Researcher: The binder covers a helical face of a bacterial histidine kinase's dimerisation/phosphoacceptor domain, where a hydrophobic strip runs between polar and charged residues.

The target is MMTGISTEDPTDFMTPAEQQLQELQQQLVTLHQNLRTMRHTVNNHLAVIMAMAELSQRNPAQYARFSQMCLEKAPQITSAIAKFSEMMDAAVKLHKESENPPPA

The starting binder, a 68-residue miniprotein, is LRELGKLMKENYKEYEDDGYSGSPEDFAKDMFEKIYEDMGEDYDSEDDFMSSDEFQEAFEEFLELLEQ

Structure prediction before any mutation:
Amino acid sequence: MMTGISTEDPTDFMTPAEQQLQELQQQLVTLHQNLRTMRHTVNNHLAVIMAMAELSQRNPAQYARFSQMCLEKAPQITSAIAKFSEMMDAAVKLHKESENPPPA
Amino acid sequence: LRELGKLMKENYKEYEDDGYSGSPEDFAKDMFEKIYEDMGEDYDSEDDFMSSDEFQEAFEEFLELLEQ
Repeated sequence: MMTGISTEDPTDFMTPAEQQLQELQQQLVTLHQNLRTMRHTVNNHLAVIMAMAELSQRNPAQYARFSQMCLEKAPQITSAIAKFSEMMDAAVKLHKESENPPPA
Repeated sequence: LRELGKLMKENYKEYEDDGYSGSPEDFAKDMFEKIYEDMGEDYDSEDDFMSSDEFQEAFEEFLELLEQ
């Protein structure tokens, strides 16, 4: 066991403010990953909607099917956006608390 | 399906910005497979869907816009 020899762990000498900054940076990375996931999900649903809309213009017998697809896909789009919005709101709330700490 | 092709181009650019390494052809195939899952009832097979004039129109527009 190598006792008495110091190891450099980046967190060993961090102040509370530096720890909060590192946590915010990690939250930004996670939010960016979640934003990409949300965008890809929304765009995939929109691609299906666009395809059906254009095919319906060529064959009007398909309008009822297009309408049903919109009713099915729109809530999935709204849900994906709402989920990301909740994550963003939580991150913003945490940041505002770190900028305005309560008095001792 | 030229509007679909335009949407595909914007989506592909976002995928590239996010680190997607597939070819435009691979991207289009993957997207058409998702569309087929919802719309394949009008086609005898996935191959008929992929080779249809309407979806080839979308693919051609997509590739054209990437050249711009």

Modeller: All structures and binding effects here are computed, not measured.

Researcher: Binder E3 touches target M50 and E54, and the binder's own E54 touches target L55. Would E3H with E54Q impair recognition?

Modeller: Yes, recognition is predicted to suffer. H3 adds a hydrogen bond to target E54, and Q54 reaches target R58. Losing an acid near that arginine may cost something, but neither mutation is isolated.

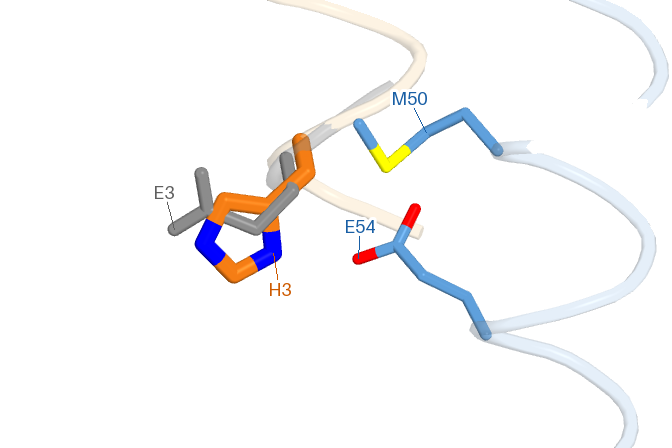
E3H beside target M50 and E54, with the old side chain gray, the new orange and the target blue. Here and below, any dashes link polar atoms that lie close in one sampled model; the discussion ignores those that don't recur across predictions.

Researcher: Binder M31 rests on target A47. Where does M31I stand against the starting design?

Modeller: Behind it, in the prediction. I31 also reaches target V48, but the pose shifts, and the binder's N-terminus loses contacts with target E54 and L55. A β-branched side chain may fit poorly here.

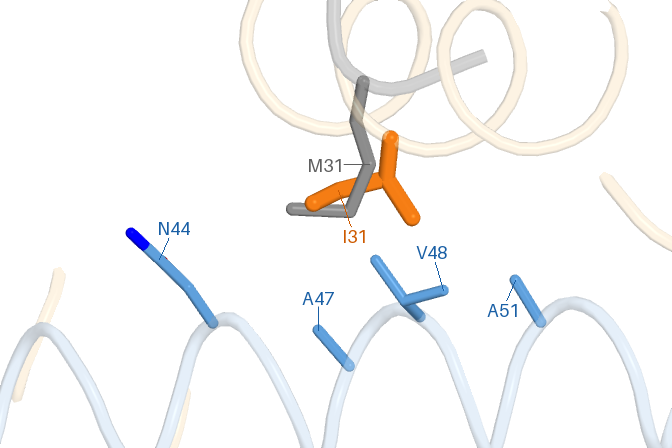
M31I near target A47 and V48, with the old binder overlaid on the new pose.

Researcher: Binder L1 lies against target E54, L55 and R58. Would L1N hurt binding?

Modeller: Yes, it's predicted to hurt, and the binder's placement becomes uncertain. Asparagine probably offers too little nonpolar surface.

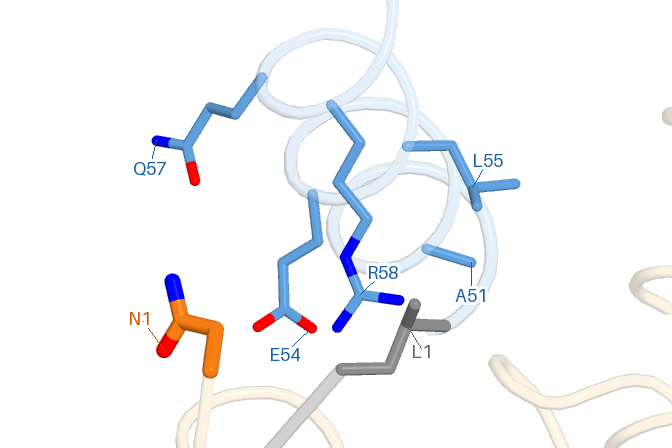
L1N overlaid on the earlier pose, near target E54, L55 and R58.

Researcher: Binder L7 touches target L46 and A47, while M39 touches target A51, M52, L55 and R65. L7H with M39L would impair recognition. True?

Modeller: Not true; predicted recognition improves, making this the current lead. H7 hydrogen-bonds to the backbone of target N43 and touches A47 and M50, while L39 settles against target M52 and M69. Either the polar anchor or the repacking could be responsible.

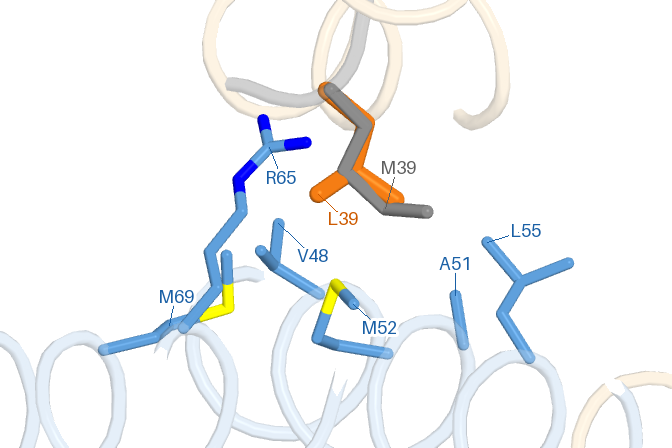
M39L among target A51, M52, L55 and M69.

Researcher: Binder M31 still sits on target A47. How does M31L compare with the current lead?

Modeller: Level in predicted binding, so it isn't kept. L31 holds target A47 and adds N44, though binder E14 loses its salt bridge to target R39. Leucine, branching farther from the backbone, seems easier to accommodate than isoleucine.

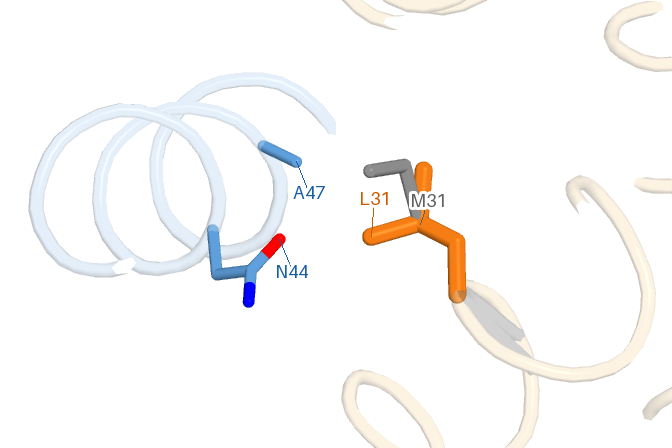
M31L beside target N44 and A47.

Researcher: Binder L1 touches target A51, E54 and L55; N11 bonds to N43; Y15 touches H40; D38 pairs with K73. Would L1N, N11E, Y15W and D38E together hurt?

Modeller: Yes, predicted binding falls sharply. E11 and W15 hydrogen-bond to target H40, and E38 keeps the salt bridge. N1 bonds to target E54 through its backbone, but binder R2 and E3 let go of that residue. L1N is a suspect, having hurt alone.

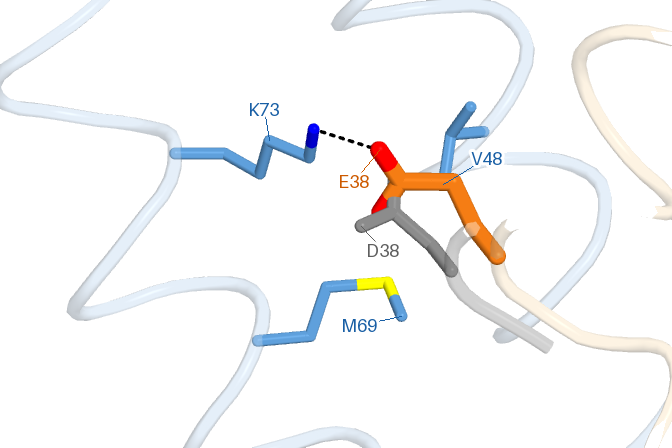
D38E near target V48, M69 and K73.

Researcher: Take binder L1 again, on target A51, E54 and L55. L1M would impair recognition. True?

Modeller: Not true; recognition is expected to improve, and this becomes the current lead. M1 lies against target E54 and makes a backbone hydrogen bond to it. Asparagine could make that bond too, so methionine's flexible, nonpolar side chain probably matters.

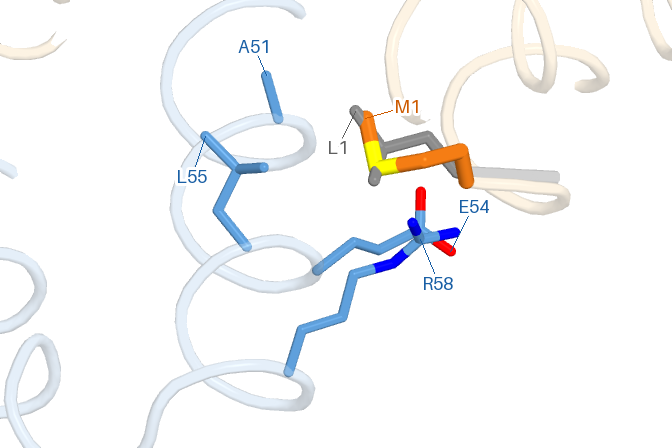
L1M near target A51, E54 and L55.

Researcher: Binder M31 touches target A47, F55 touches A51 and L55, and E41 and E57 pair with R65 and R58 respectively. Where does M31I, E41D, F55L and E57Q leave us?

Modeller: Far behind the current lead, by prediction. I31, D41 and Q57 only graze the target, and binder L55 has no lasting contact. Losing aromatic packing and salt bridges together is a plausible cause.

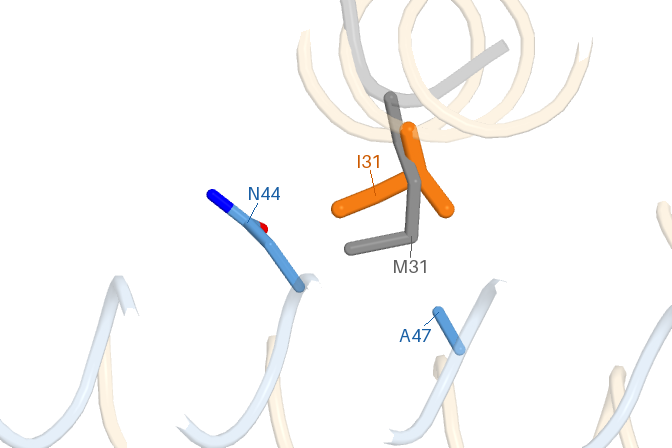
M31I beside target N44 and A47.

Researcher: Binder N11 hydrogen-bonds to target N43. Would N11M hurt?

Modeller: No, the prediction shows no real effect, and the current lead stays. M11 rests on target N43 and N44, so packing may substitute for the hydrogen bond.

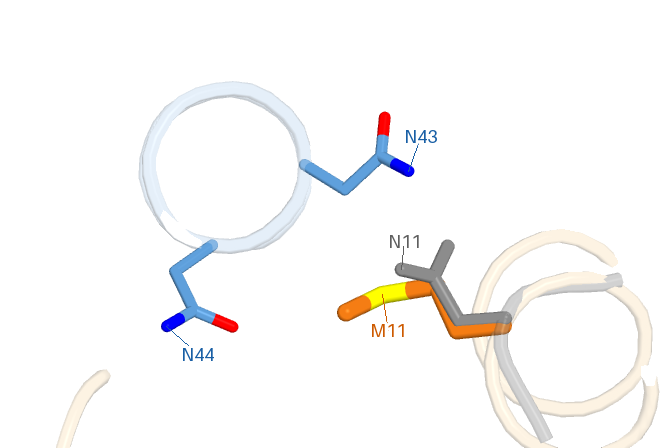
N11M beside target N43 and N44.

Researcher: Binder E3 bonds to target E54 through its backbone, and binder E54 touches target L55. E3M with E54D would impair recognition. True?

Modeller: Not true; predicted recognition stays steady, and the pair isn't kept. M3 preserves the backbone bond, which needs no particular side chain. D54 gains a salt bridge with target R58, while binder D18 loses one with target R36.

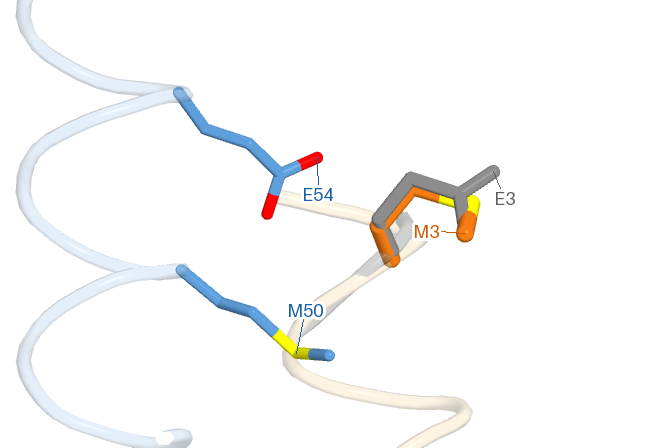
E3M near target M50 and E54.

Researcher: Binder L39 touches target M69, and D42 pairs with target R65. Where does L39K with D42E stand?

Modeller: Far behind in predicted binding, with no reliable placement. Lysine likely brings an unwelcome charge to a methionine patch near target R65, though D42E may contribute.

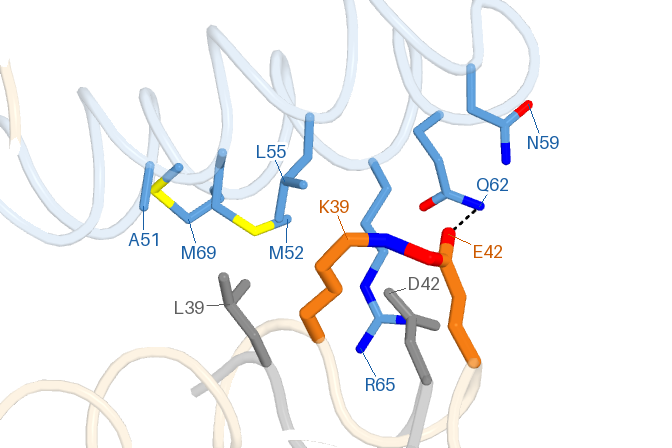
L39K and D42E near target M52, R65 and M69.

Researcher: Binder L63, in helix 4, makes no persistent contact with the target. Would L63I hurt?

Modeller: No real effect is predicted, so L63 stays. I63 is also off the interface, which probably explains it.

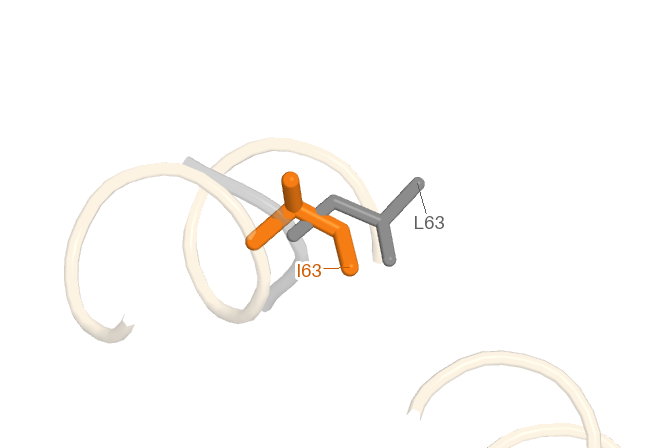
L63I, with no target residue close enough to draw.

Researcher: Binder D38 touches target V48 and pairs with K73. D38G would impair recognition. True?

Modeller: True, according to the prediction. G38 only brushes the target, the salt bridge goes, and binder L39 leaves target M69. Glycine may also loosen helix 2.

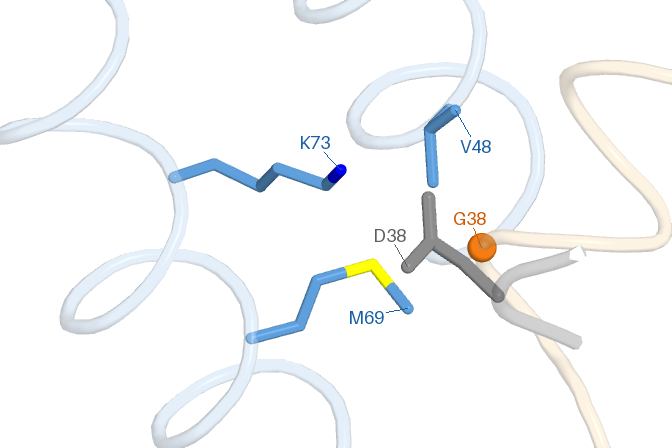
D38G near target V48, M69 and K73.

Researcher: Binder N11 and E14 bond to target N43, D18 pairs with R36, and E57 with R58. How does the variant with N11I, E14Q, D18E and E57V compare?

Modeller: It is predicted to trail the current lead. I11 only packs against target N43, Q14 keeps its bond, and E18 adds links to target R39 and H40. V57 loses target R58, which may offset those gains, but no mutation is isolated.

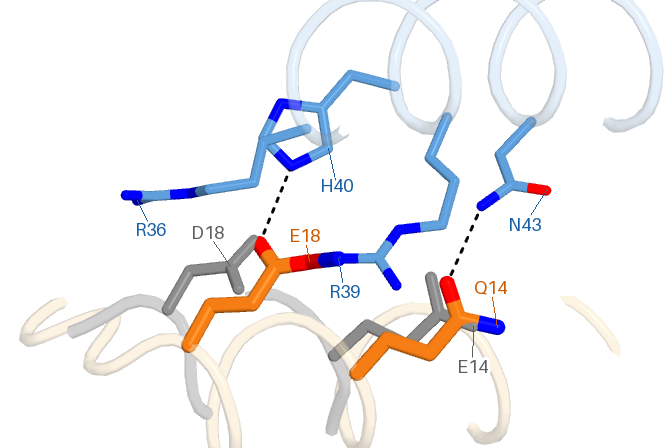
D18E and E14Q near target R36, R39, H40 and N43.

Researcher: Binder L4 covers target A47 and A51, with a backbone bond to E54. Would L4M hurt?

Modeller: Yes, weaker binding is predicted. M4 has the same partners, so the contacts don't explain it. Leucine's shape may simply fit the alanines better.

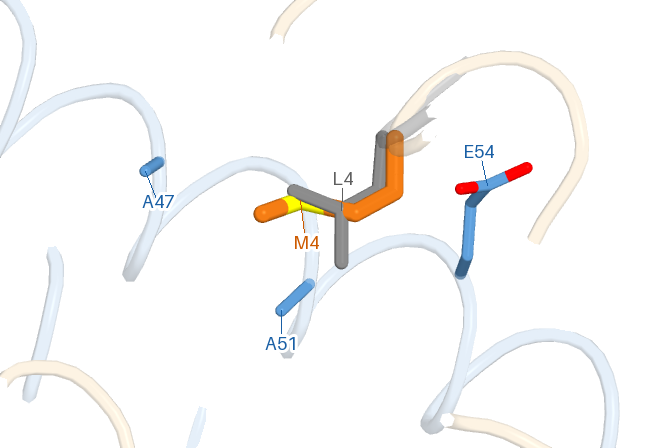
L4M near target A47, A51 and E54.

Researcher: Binder H7 bonds to target N43, D18 pairs with R36, L39 touches M69, and E41 pairs with R65. H7F, D18G, L39F and E41D together would impair recognition. True?

Modeller: True, severely so in the prediction, with no dependable pose. Phenylalanine can't make histidine's hydrogen bond and may crowd position 39, while glycine removes a charge. The blame can't be divided.

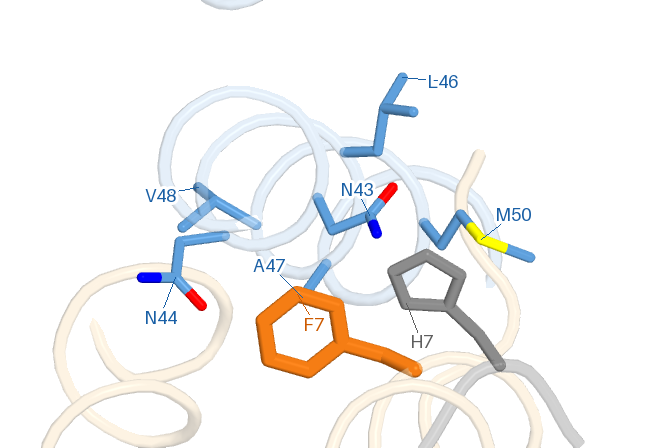
H7F overlaid on the earlier pose, near target N43, A47 and M50.

Researcher: Binder E3 contacts target E54, N11 bonds to N43, K34 touches N44, and I35 covers A47, V48 and A51. Where do E3M, N11M, K34V and I35L together stand?

Modeller: Ahead in predicted binding, giving a new current lead. Each keeps its partners, though M11 only packs. Binder M1 gains target L55, D42 bonds to target Q62, and binder E54 reaches target R58. Earlier variants carrying E3M or N11M were level, hinting at helix 2 or the combination, without settling it.

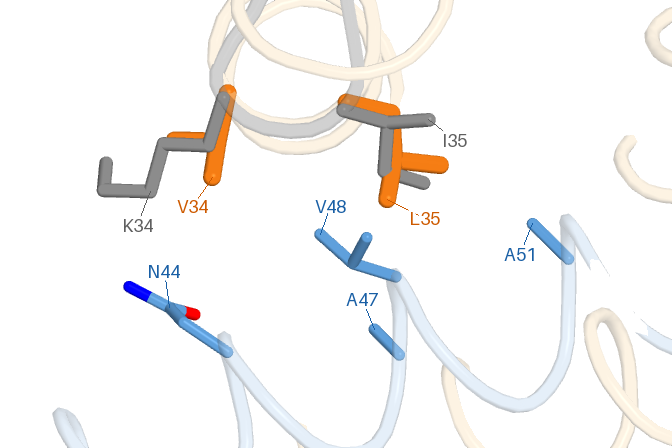
I35L and K34V near target N44, A47, V48 and A51.

Researcher: Binder L39 touches target M52 and M69, while Y43 grazes target L55. Would L39P with Y43R hurt?

Modeller: Yes, it's predicted to hurt badly, leaving no trustworthy pose. Proline probably distorts helix 2, and arginine adds positive charge near an already basic surface.

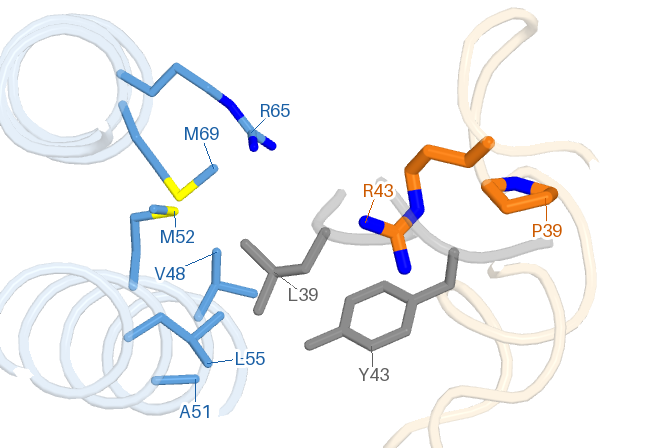
L39P and Y43R overlaid on the earlier pose, near target M52, L55 and R65.

Researcher: Which design is best overall, and what does this target want?

Modeller: The best carries L1M, E3M, L7H, N11M, K34V, I35L and M39L. It is predicted to bind far better than the start, with a confidently modelled interface.

Its sequence is MRMLGKHMKEMYKEYEDDGYSGSPEDFAKDMFEVLYEDLGEDYDSEDDFMSSDEFQEAFEEFLELLEQ

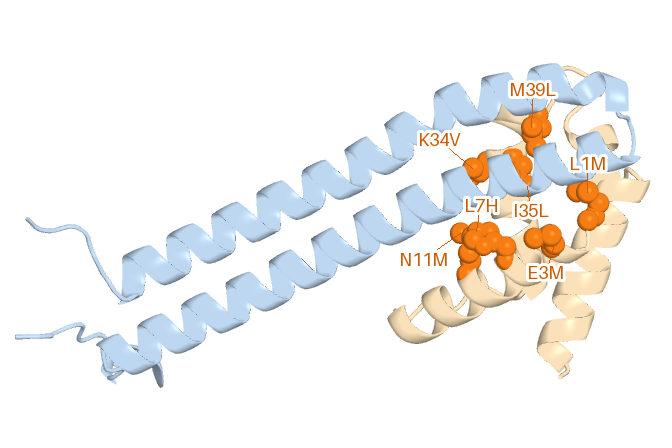
The final complex, with the target pale blue, the binder pale orange and changed side chains as orange spheres.

Modeller: The predictions favor nonpolar cover for target A47, V48, A51, M52, L55 and M69, supplied by binder L4, L35, L39 and F55. They favor methionine at binder position 1, with the N-terminal backbone bonded to target E54, and the best design has H7 anchored to target N43. Around this core, they favor acids facing basic residues: binder E14 and D18 by target R39, D38 by K73, D42 by R65 and E57 by R58. Binder positions 3, 11 and 63 look tolerant.

They argue against asparagine at binder position 1, methionine at 4, isoleucine at 31 and glycine at 38. Charge, an aromatic ring or proline at 39 also looks risky, though each appears only alongside other mutations.